# Designing a minibinder against an Mrr domain protein

The site on this target, a type IV restriction endonuclease Mrr domain-containing protein from Nitrososphaerota, poses a problem of mixed chemistry. Its strands and loops present aromatic rings, methionines and prolines alongside charged side chains and polar backbone groups. A binder has to cover nonpolar surface while compensating any polar group that it cuts off from water.

Target sequence: MSKGRQDHNSLIKHLIDHFTSLGLEVQYANYDKYQKPFPISRHAPDVIAYDRTKKIGYIGEAKVCTELVEQRTKEQLEDYSKKVMKTGDSETTKMPFFIAIPHDCNLKMTQTLKELHLDTRDNIHVMDF

Starting minibinder, 76 residues: MSAREIVRKLAKKIVRALEEGDEDEAWSILLFILLGAKGEEWASKLTPEEKDEIVREVAKENGITKYSESSLFAPQ

All structures and outcomes here are computed estimates of the interface, untested by experiment. Each mutant is made from the running best and compared with it, beginning with the starting design. Target residues are identified as such, and all others belong to the binder.

## Helix 2 and helix 4

The first mutant, D24S with L34Y and A74K, is less likely to bind, by the model. In the starting design, Asp24 on helix 2 rests on target Val84, while Leu34 lies against target Phe38 and hydrogen-bonds through its backbone to target Tyr28. Ala74, in the tail, only grazes the site. The mutant cannot be placed reliably on the target, so there are no new contacts to explain the result.

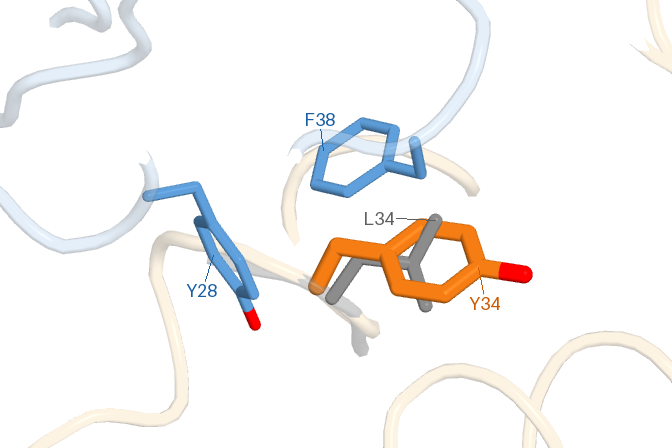
L34Y beside target Tyr28 and Phe38, with the old side chain in gray, the new one in orange and target residues in blue. Here and below, any dashes link polar atoms that lie close in one sampled model; the text follows the consensus of the predictions, so the two can differ.

Combining W27F, L31F and P48W is predicted to be strongly advantageous. On helix 2, Phe27 keeps the tryptophan's contacts with target Ile40 and Lys83 and adds target Met85 and Met95. Phe31 covers target Phe38, Met85 and Met95, as leucine does, and also reaches target Ile48 and Gly57. On helix 4, where proline meets target Tyr28 and Gln35, Trp48 spreads over target Tyr28, Pro37, Phe38 and Pro39 and hydrogen-bonds to the backbone of target Lys36.

The binder shifts, giving up contacts that include the salt bridge from Glu25 to target Lys86. Fuller nonpolar burial probably outweighs these losses, though no single mutation can take the credit. This mutant becomes the running best.

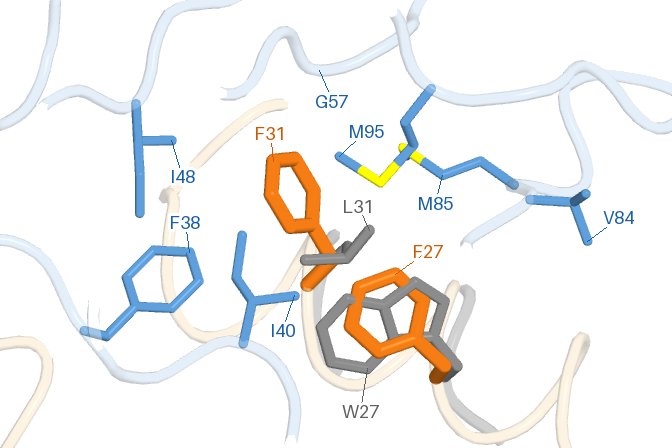
L31F and W27F among target Phe38, Ile40, Ile48, Gly57, Met85 and Met95.

With D22T, F31N and A74F, the model finds binding less likely. Asn31 retains only target Met85 from the ring's partners, and Thr22 lacks the aspartate's salt bridge to target Lys86. Phe74 extends the tail's contact from target Pro39 to target Phe38 and Ile40 in a shifted pose, but this apparently cannot offset the losses. A small amide seems a poor match for the nonpolar surroundings of position 31.

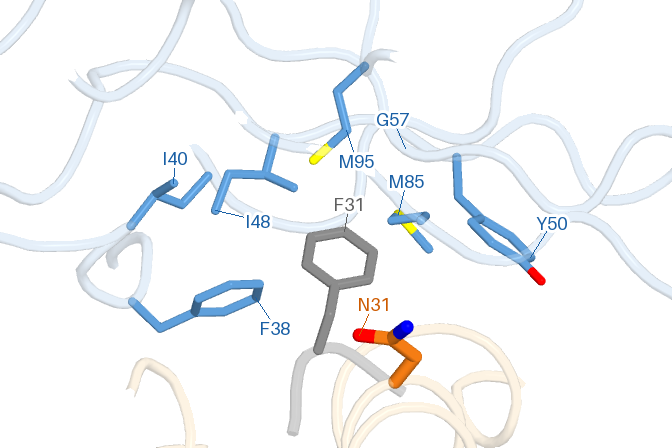
F31N with target Phe38, Ile48, Gly57, Met85 and Met95.

The pair F31Y and L34H is predicted to be severely damaging. His34 preserves the leucine's contacts, whereas Tyr31 trades target Ile48 and Gly57 for target Ile40. The binder moves, and Phe27 separates from target Ile40, Lys83 and Met95. One plausible reading is that the added hydroxyl cannot be accommodated where the phenylalanine ring sits.

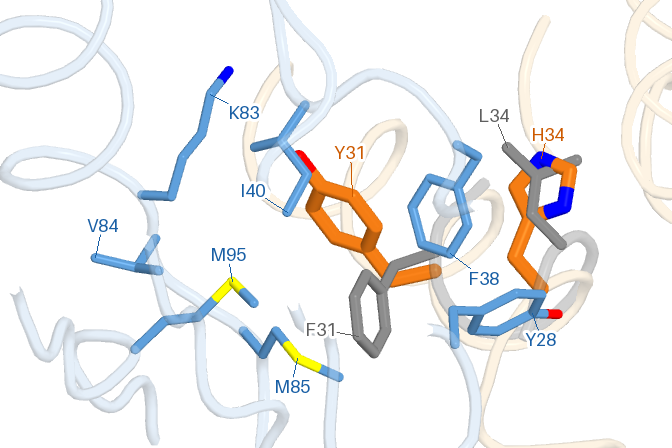
F31Y and L34H near target Tyr28, Phe38, Ile40, Met85 and Met95.

A mutant carrying D24S, F27W and W48I is far less likely to bind, by the model. Ser24 still touches target Val84, but Trp27 loses target Met85. Ile48 keeps target Tyr28 and Phe38 while giving up target Pro37 and Pro39 and the bond to target Lys36. Isoleucine has neither the broad face nor the ring NH of tryptophan, which may account for part of the drop.

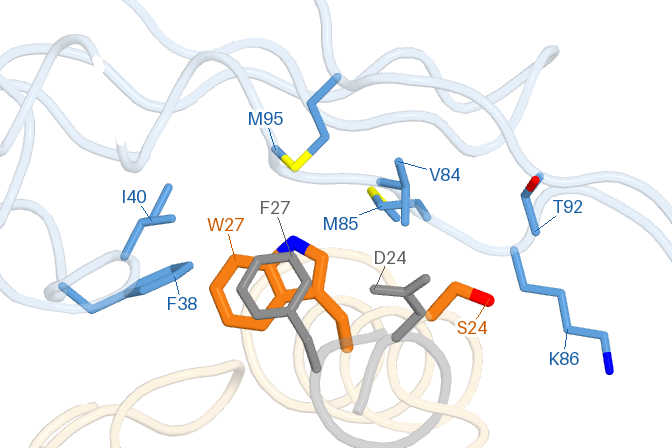
F27W and D24S with target Ile40, Val84, Met85, Lys86 and Met95.

## The rim and the tail

E25I together with K51R is predicted to be advantageous. Ile25 lies against target Lys86, as the glutamate does, and may suit the hydrocarbon stretch of that lysine. On helix 4, Lys51 has no lasting partner, but Arg51 hydrogen-bonds to target Tyr28, and the backbone of Leu35 gains a bond to the same residue. Either mutation could contribute, and both are carried into the new running best.

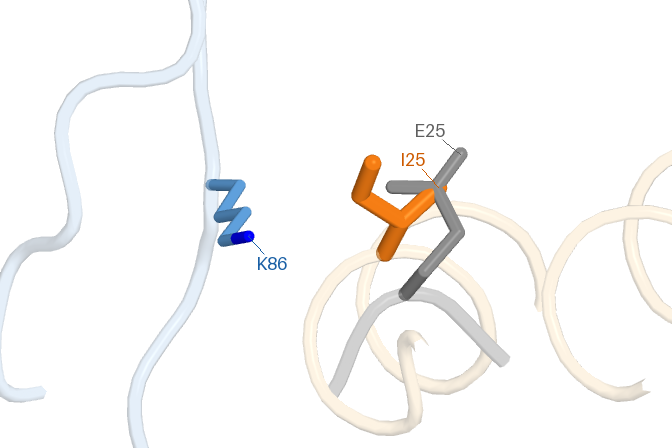
E25I beside target Lys86.

S70T and Q76Y are predicted to be tolerated, with no real gain, and the running best stays as it is. Ser70 only brushes target Ser41, and Thr70 makes no persistent contact. Neither glutamine nor tyrosine at position 76 engages the target, so these tail positions seem to contribute little.

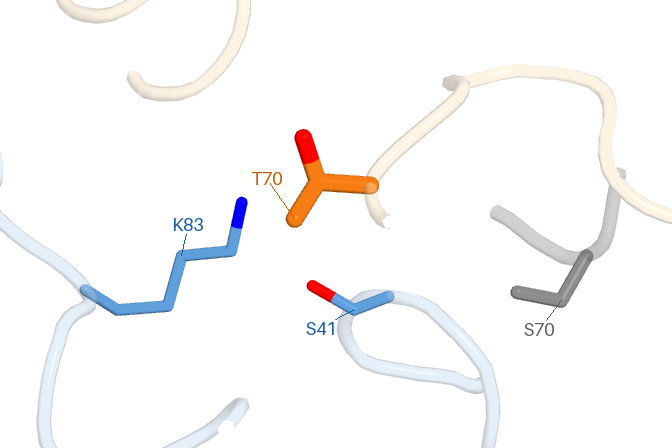
S70T near target Ser41 and Lys83, with the old binder laid onto the new pose.

## Along helix 2 and the target's strands

The model rates F27K with L35R as much less likely to bind. Lys27 abandons the ring's nonpolar partners and scarcely reaches target Lys83. Leu35 normally nestles among target Gln27, Tyr28, Phe38 and Tyr50, with its backbone bonded to the first two. Arg35 keeps the packing on target Gln27 and Tyr50 and the bond to target Tyr28, but loses the rest as the pose changes. Both mutations put charge against nonpolar surface, and either could be costly.

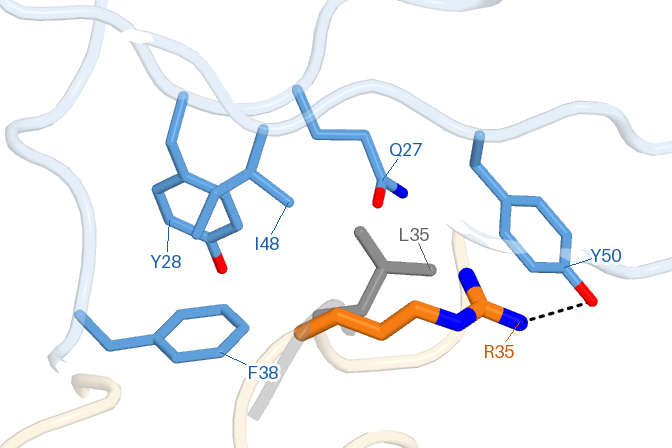
L35R with target Gln27, Tyr28, Phe38, Ile48 and Tyr50.

D22W, S28V and Q76M leave the predicted likelihood of binding about the same. The salt bridge from Asp22 to target Lys86 disappears, as does the hydrogen bond from Ser28 to that lysine's backbone. Val28 instead sits against target Val84 and Met85, while Trp22 and Met76 find no stable partner. Either the polar links are dispensable or the valine's packing makes up for them.

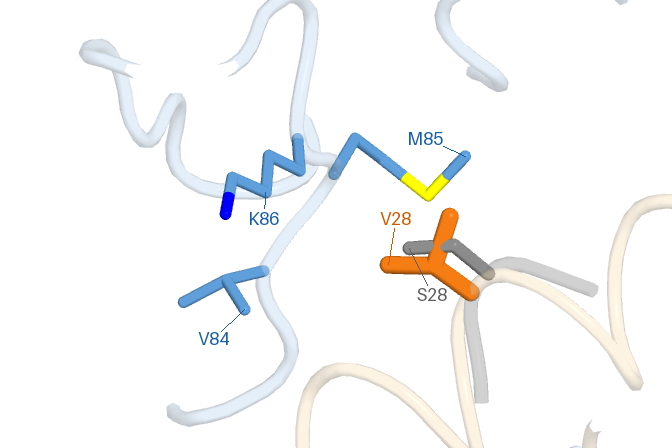
S28V beside target Val84, Met85 and Lys86.

Heavy damage is predicted for D22G, L34F and L35G. Gly22 loses target Lys86, and Phe34 only skims target Tyr28, without the leucine's backbone bond or its contact with target Phe38. Gly35 has no side chain to bury and loses its backbone bonds too. The binder shifts and Trp48 leaves target Tyr28, suggesting that this end of helix 2 helps to seat helix 4.

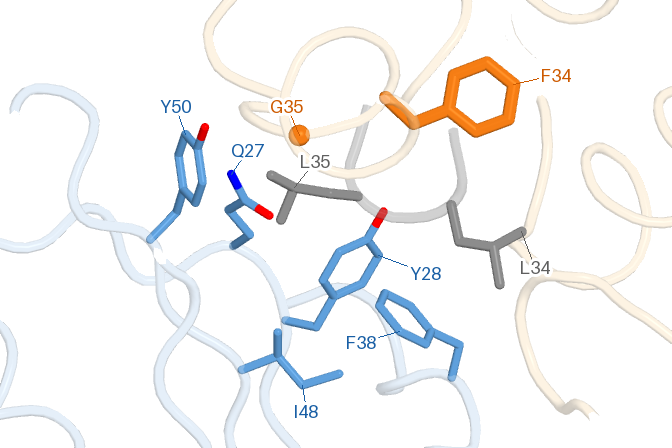
L35G and L34F near target Gln27, Tyr28, Phe38 and Tyr50.

The reversion I25E, paired with L34H, is predicted to be tolerated. Glu25 stays against target Lys86, and His34 keeps both the backbone bond to target Tyr28 and the contact with target Phe38. That points to F31Y as the likelier source of damage in the earlier mutant containing His34, although the backgrounds differ.

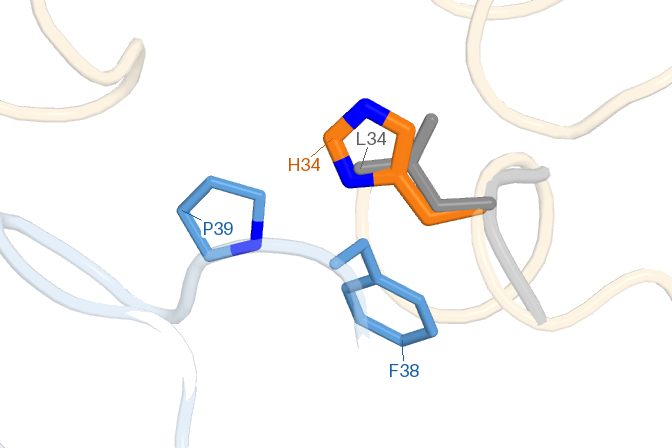
L34H beside target Phe38 and Pro39.

A mutant with L34N, L35V and R51K is about as likely to bind as the running best, by the model. Asn34 reproduces the leucine's contacts. Val35 loses target Tyr28 but still meets target Gln27, Phe38 and Tyr50, and Lys51 drops the arginine's hydrogen bond. A shorter branched side chain appears adequate at position 35, perhaps helped by a new bond from the Gly36 backbone to target Arg52.

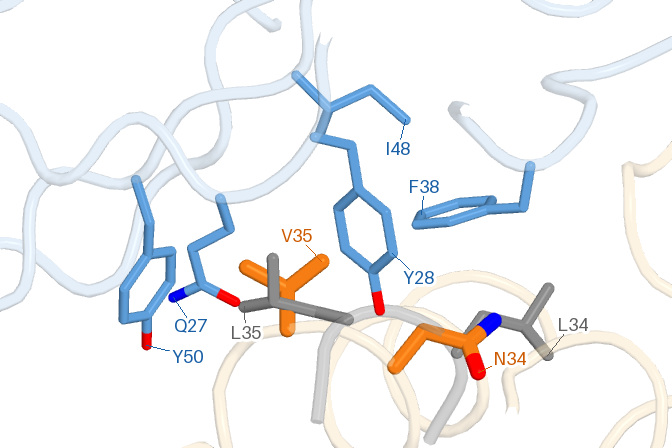
L35V and L34N with target Gln27, Tyr28, Phe38 and Tyr50.

## Around target Tyr28 and Phe38

W48Q with S71D is predicted to be very damaging. Gln48 touches and hydrogen-bonds to target Tyr28, but loses the tryptophan's hold on the target loop from Lys36 to Pro39. The bonds from Leu35 and Arg51 to target Tyr28 also go. Asp71 is as marginal to target Ser41 as the serine is, so the missing ring is the more probable cause.

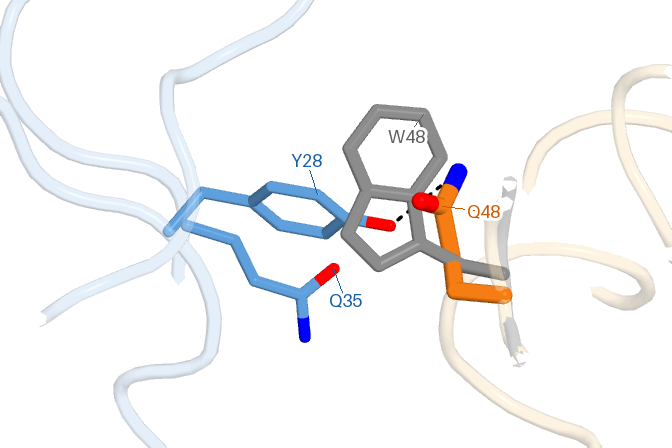
W48Q near target Tyr28 and Gln35, with the old binder laid onto the new pose.

F31Y, L34E and K38H together make binding far less likely in the model. Tyr31 holds only target Met85 and Met95, losing target Phe38, Ile48 and Gly57. Glu34 keeps the leucine's contacts, and His38, in the loop after helix 2, exchanges a backbone bond to target Arg52 for contact with target Gln27. Tyrosine again seems a poor fit, though the new charge and the loop mutation may add to the cost.

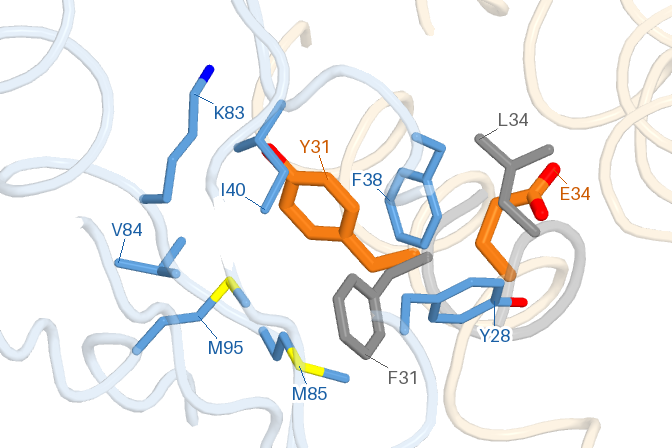
F31Y and L34E among target Tyr28, Phe38, Met85 and Met95.

For L35A with R51W, the prediction is severe damage. Ala35 hardly reaches the target strands that leucine covers, and Trp51 replaces the bond to target Tyr28 with no sustained contact. Trp48 also loses target Tyr28 and its bond to target Lys36. Since valine at 35 and loss of Arg51 are tolerated together, alanine may be too small, but harm from the bulky Trp51 cannot be excluded.

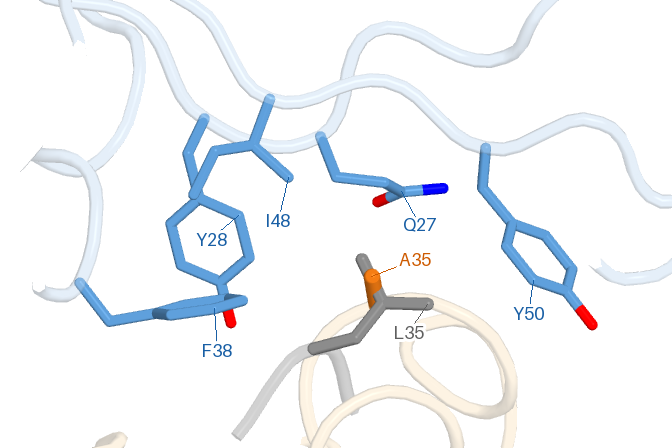
L35A with target Gln27, Tyr28, Phe38 and Tyr50.

## The flanks at target Lys86 and Gln27

S28N and S70D are predicted to be tolerated. Asn28 keeps the serine's bond to the backbone of target Lys86, adds one to the backbone of target Val84, and lies against target Met85 and Lys86. Asp70 turns a peripheral position into a salt bridge with target Lys82, while Asp22 loses its bridge to target Lys86. The new polar contacts may do little more than repay the cost of displacing water.

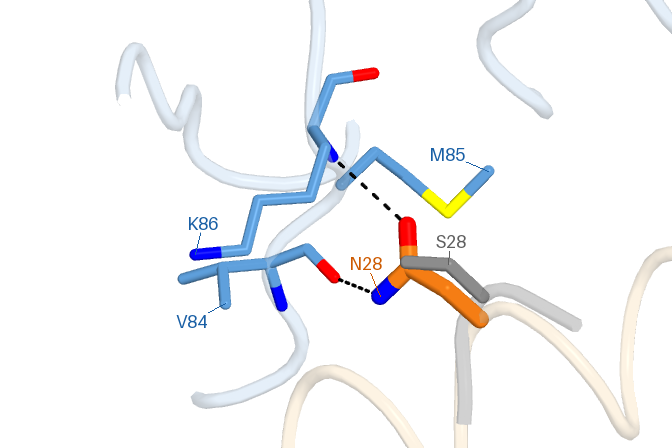
S28N beside target Val84, Met85 and Lys86.

L35V with R51K makes no appreciable difference to predicted binding. Val35 retains target Phe38 and Tyr50 and the backbone bond to target Gln27, while both mutated positions let go of target Tyr28. The outcome matches that of the same pair with L34N, which suggests that asparagine at 34 is close to neutral.

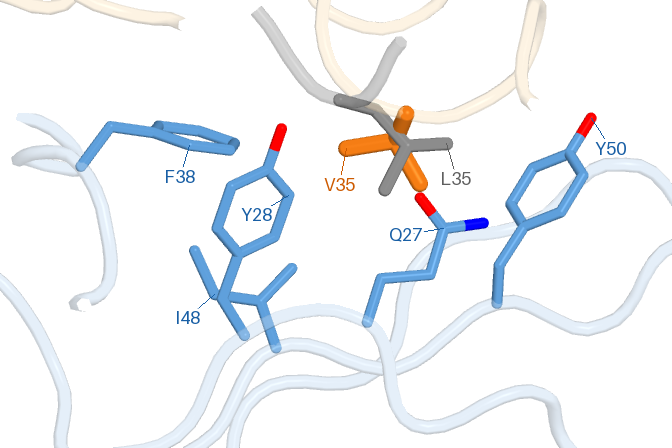
L35V near target Gln27, Tyr28, Phe38 and Tyr50.

With D22N, I25H and K38E, the design is much less likely to bind, by the model. Asn22 forfeits the salt bridge to target Lys86, although His25 still touches that residue. Glu38 packs against target Gln27 and Tyr28 and hydrogen-bonds to the latter, in place of the backbone bond to target Arg52. Leu35 and Gly36 both lose their backbone bonds to target Gln27. Other mutants tolerate losing the salt bridge, so disturbance of this loop is a reasonable, though unproven, explanation.

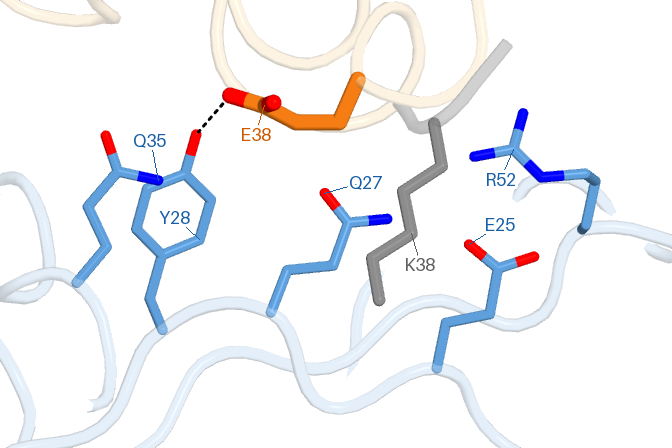
K38E with target Glu25, Gln27, Tyr28, Gln35 and Arg52.

## The interface as a whole

The best design overall carries E25I, W27F, L31F, P48W and K51R. By the model, it is far more likely to bind than the starting design, and its interface is predicted with confidence.

Final sequence: MSAREIVRKLAKKIVRALEEGDEDIAFSILFFILLGAKGEEWASKLTWEERDEIVREVAKENGITKYSESSLFAPQ

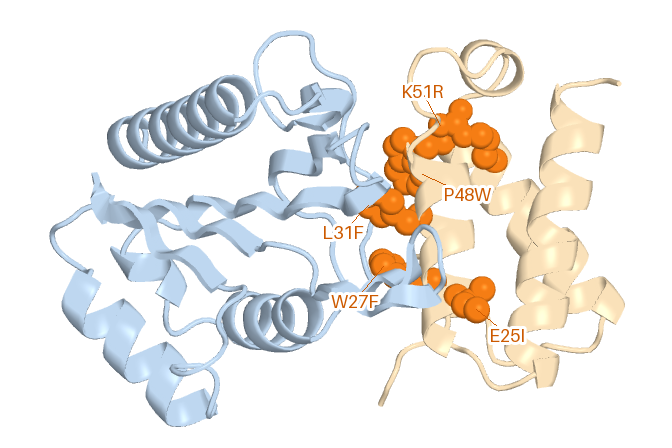
The final complex, with the target in pale blue, the binder in pale orange and the side chains that differ from the start as orange spheres.

The predictions favor an interface carried by binder positions 27, 31, 35 and 48, with each role inferred from combined mutations. Phenylalanines at 27 and 31 share target Met85 and Met95, and the second extends to target Phe38, Ile48 and Gly57. Position 35 suits leucine or valine, lying against target Phe38 and Tyr50 with its backbone bonded to target Gln27. Tryptophan at 48 supplies a broad face for target Tyr28 and the target's proline-containing loop, plus a hydrogen bond to that loop's backbone.

The rim allows more freedom. Ile25 and Arg51 are predicted to help as a pair, yet each reverts in a tolerated mutant. Positions 22 and 28 and tail positions 70 and 76 accept varied chemistry. Position 34 takes leucine, histidine or asparagine, while phenylalanine, tyrosine and glutamate there appear only in mutants that fare worse.

The predictions argue against lysine or a return to tryptophan at 27, asparagine or tyrosine at 31, glycine, alanine or arginine at 35, and smaller side chains at 48. They also favor keeping Lys38 and the backbone bonds around the end of helix 2. Above all, they favor nonpolar side chains sized to fit the site, whose loss extra contacts at the rim do not make good.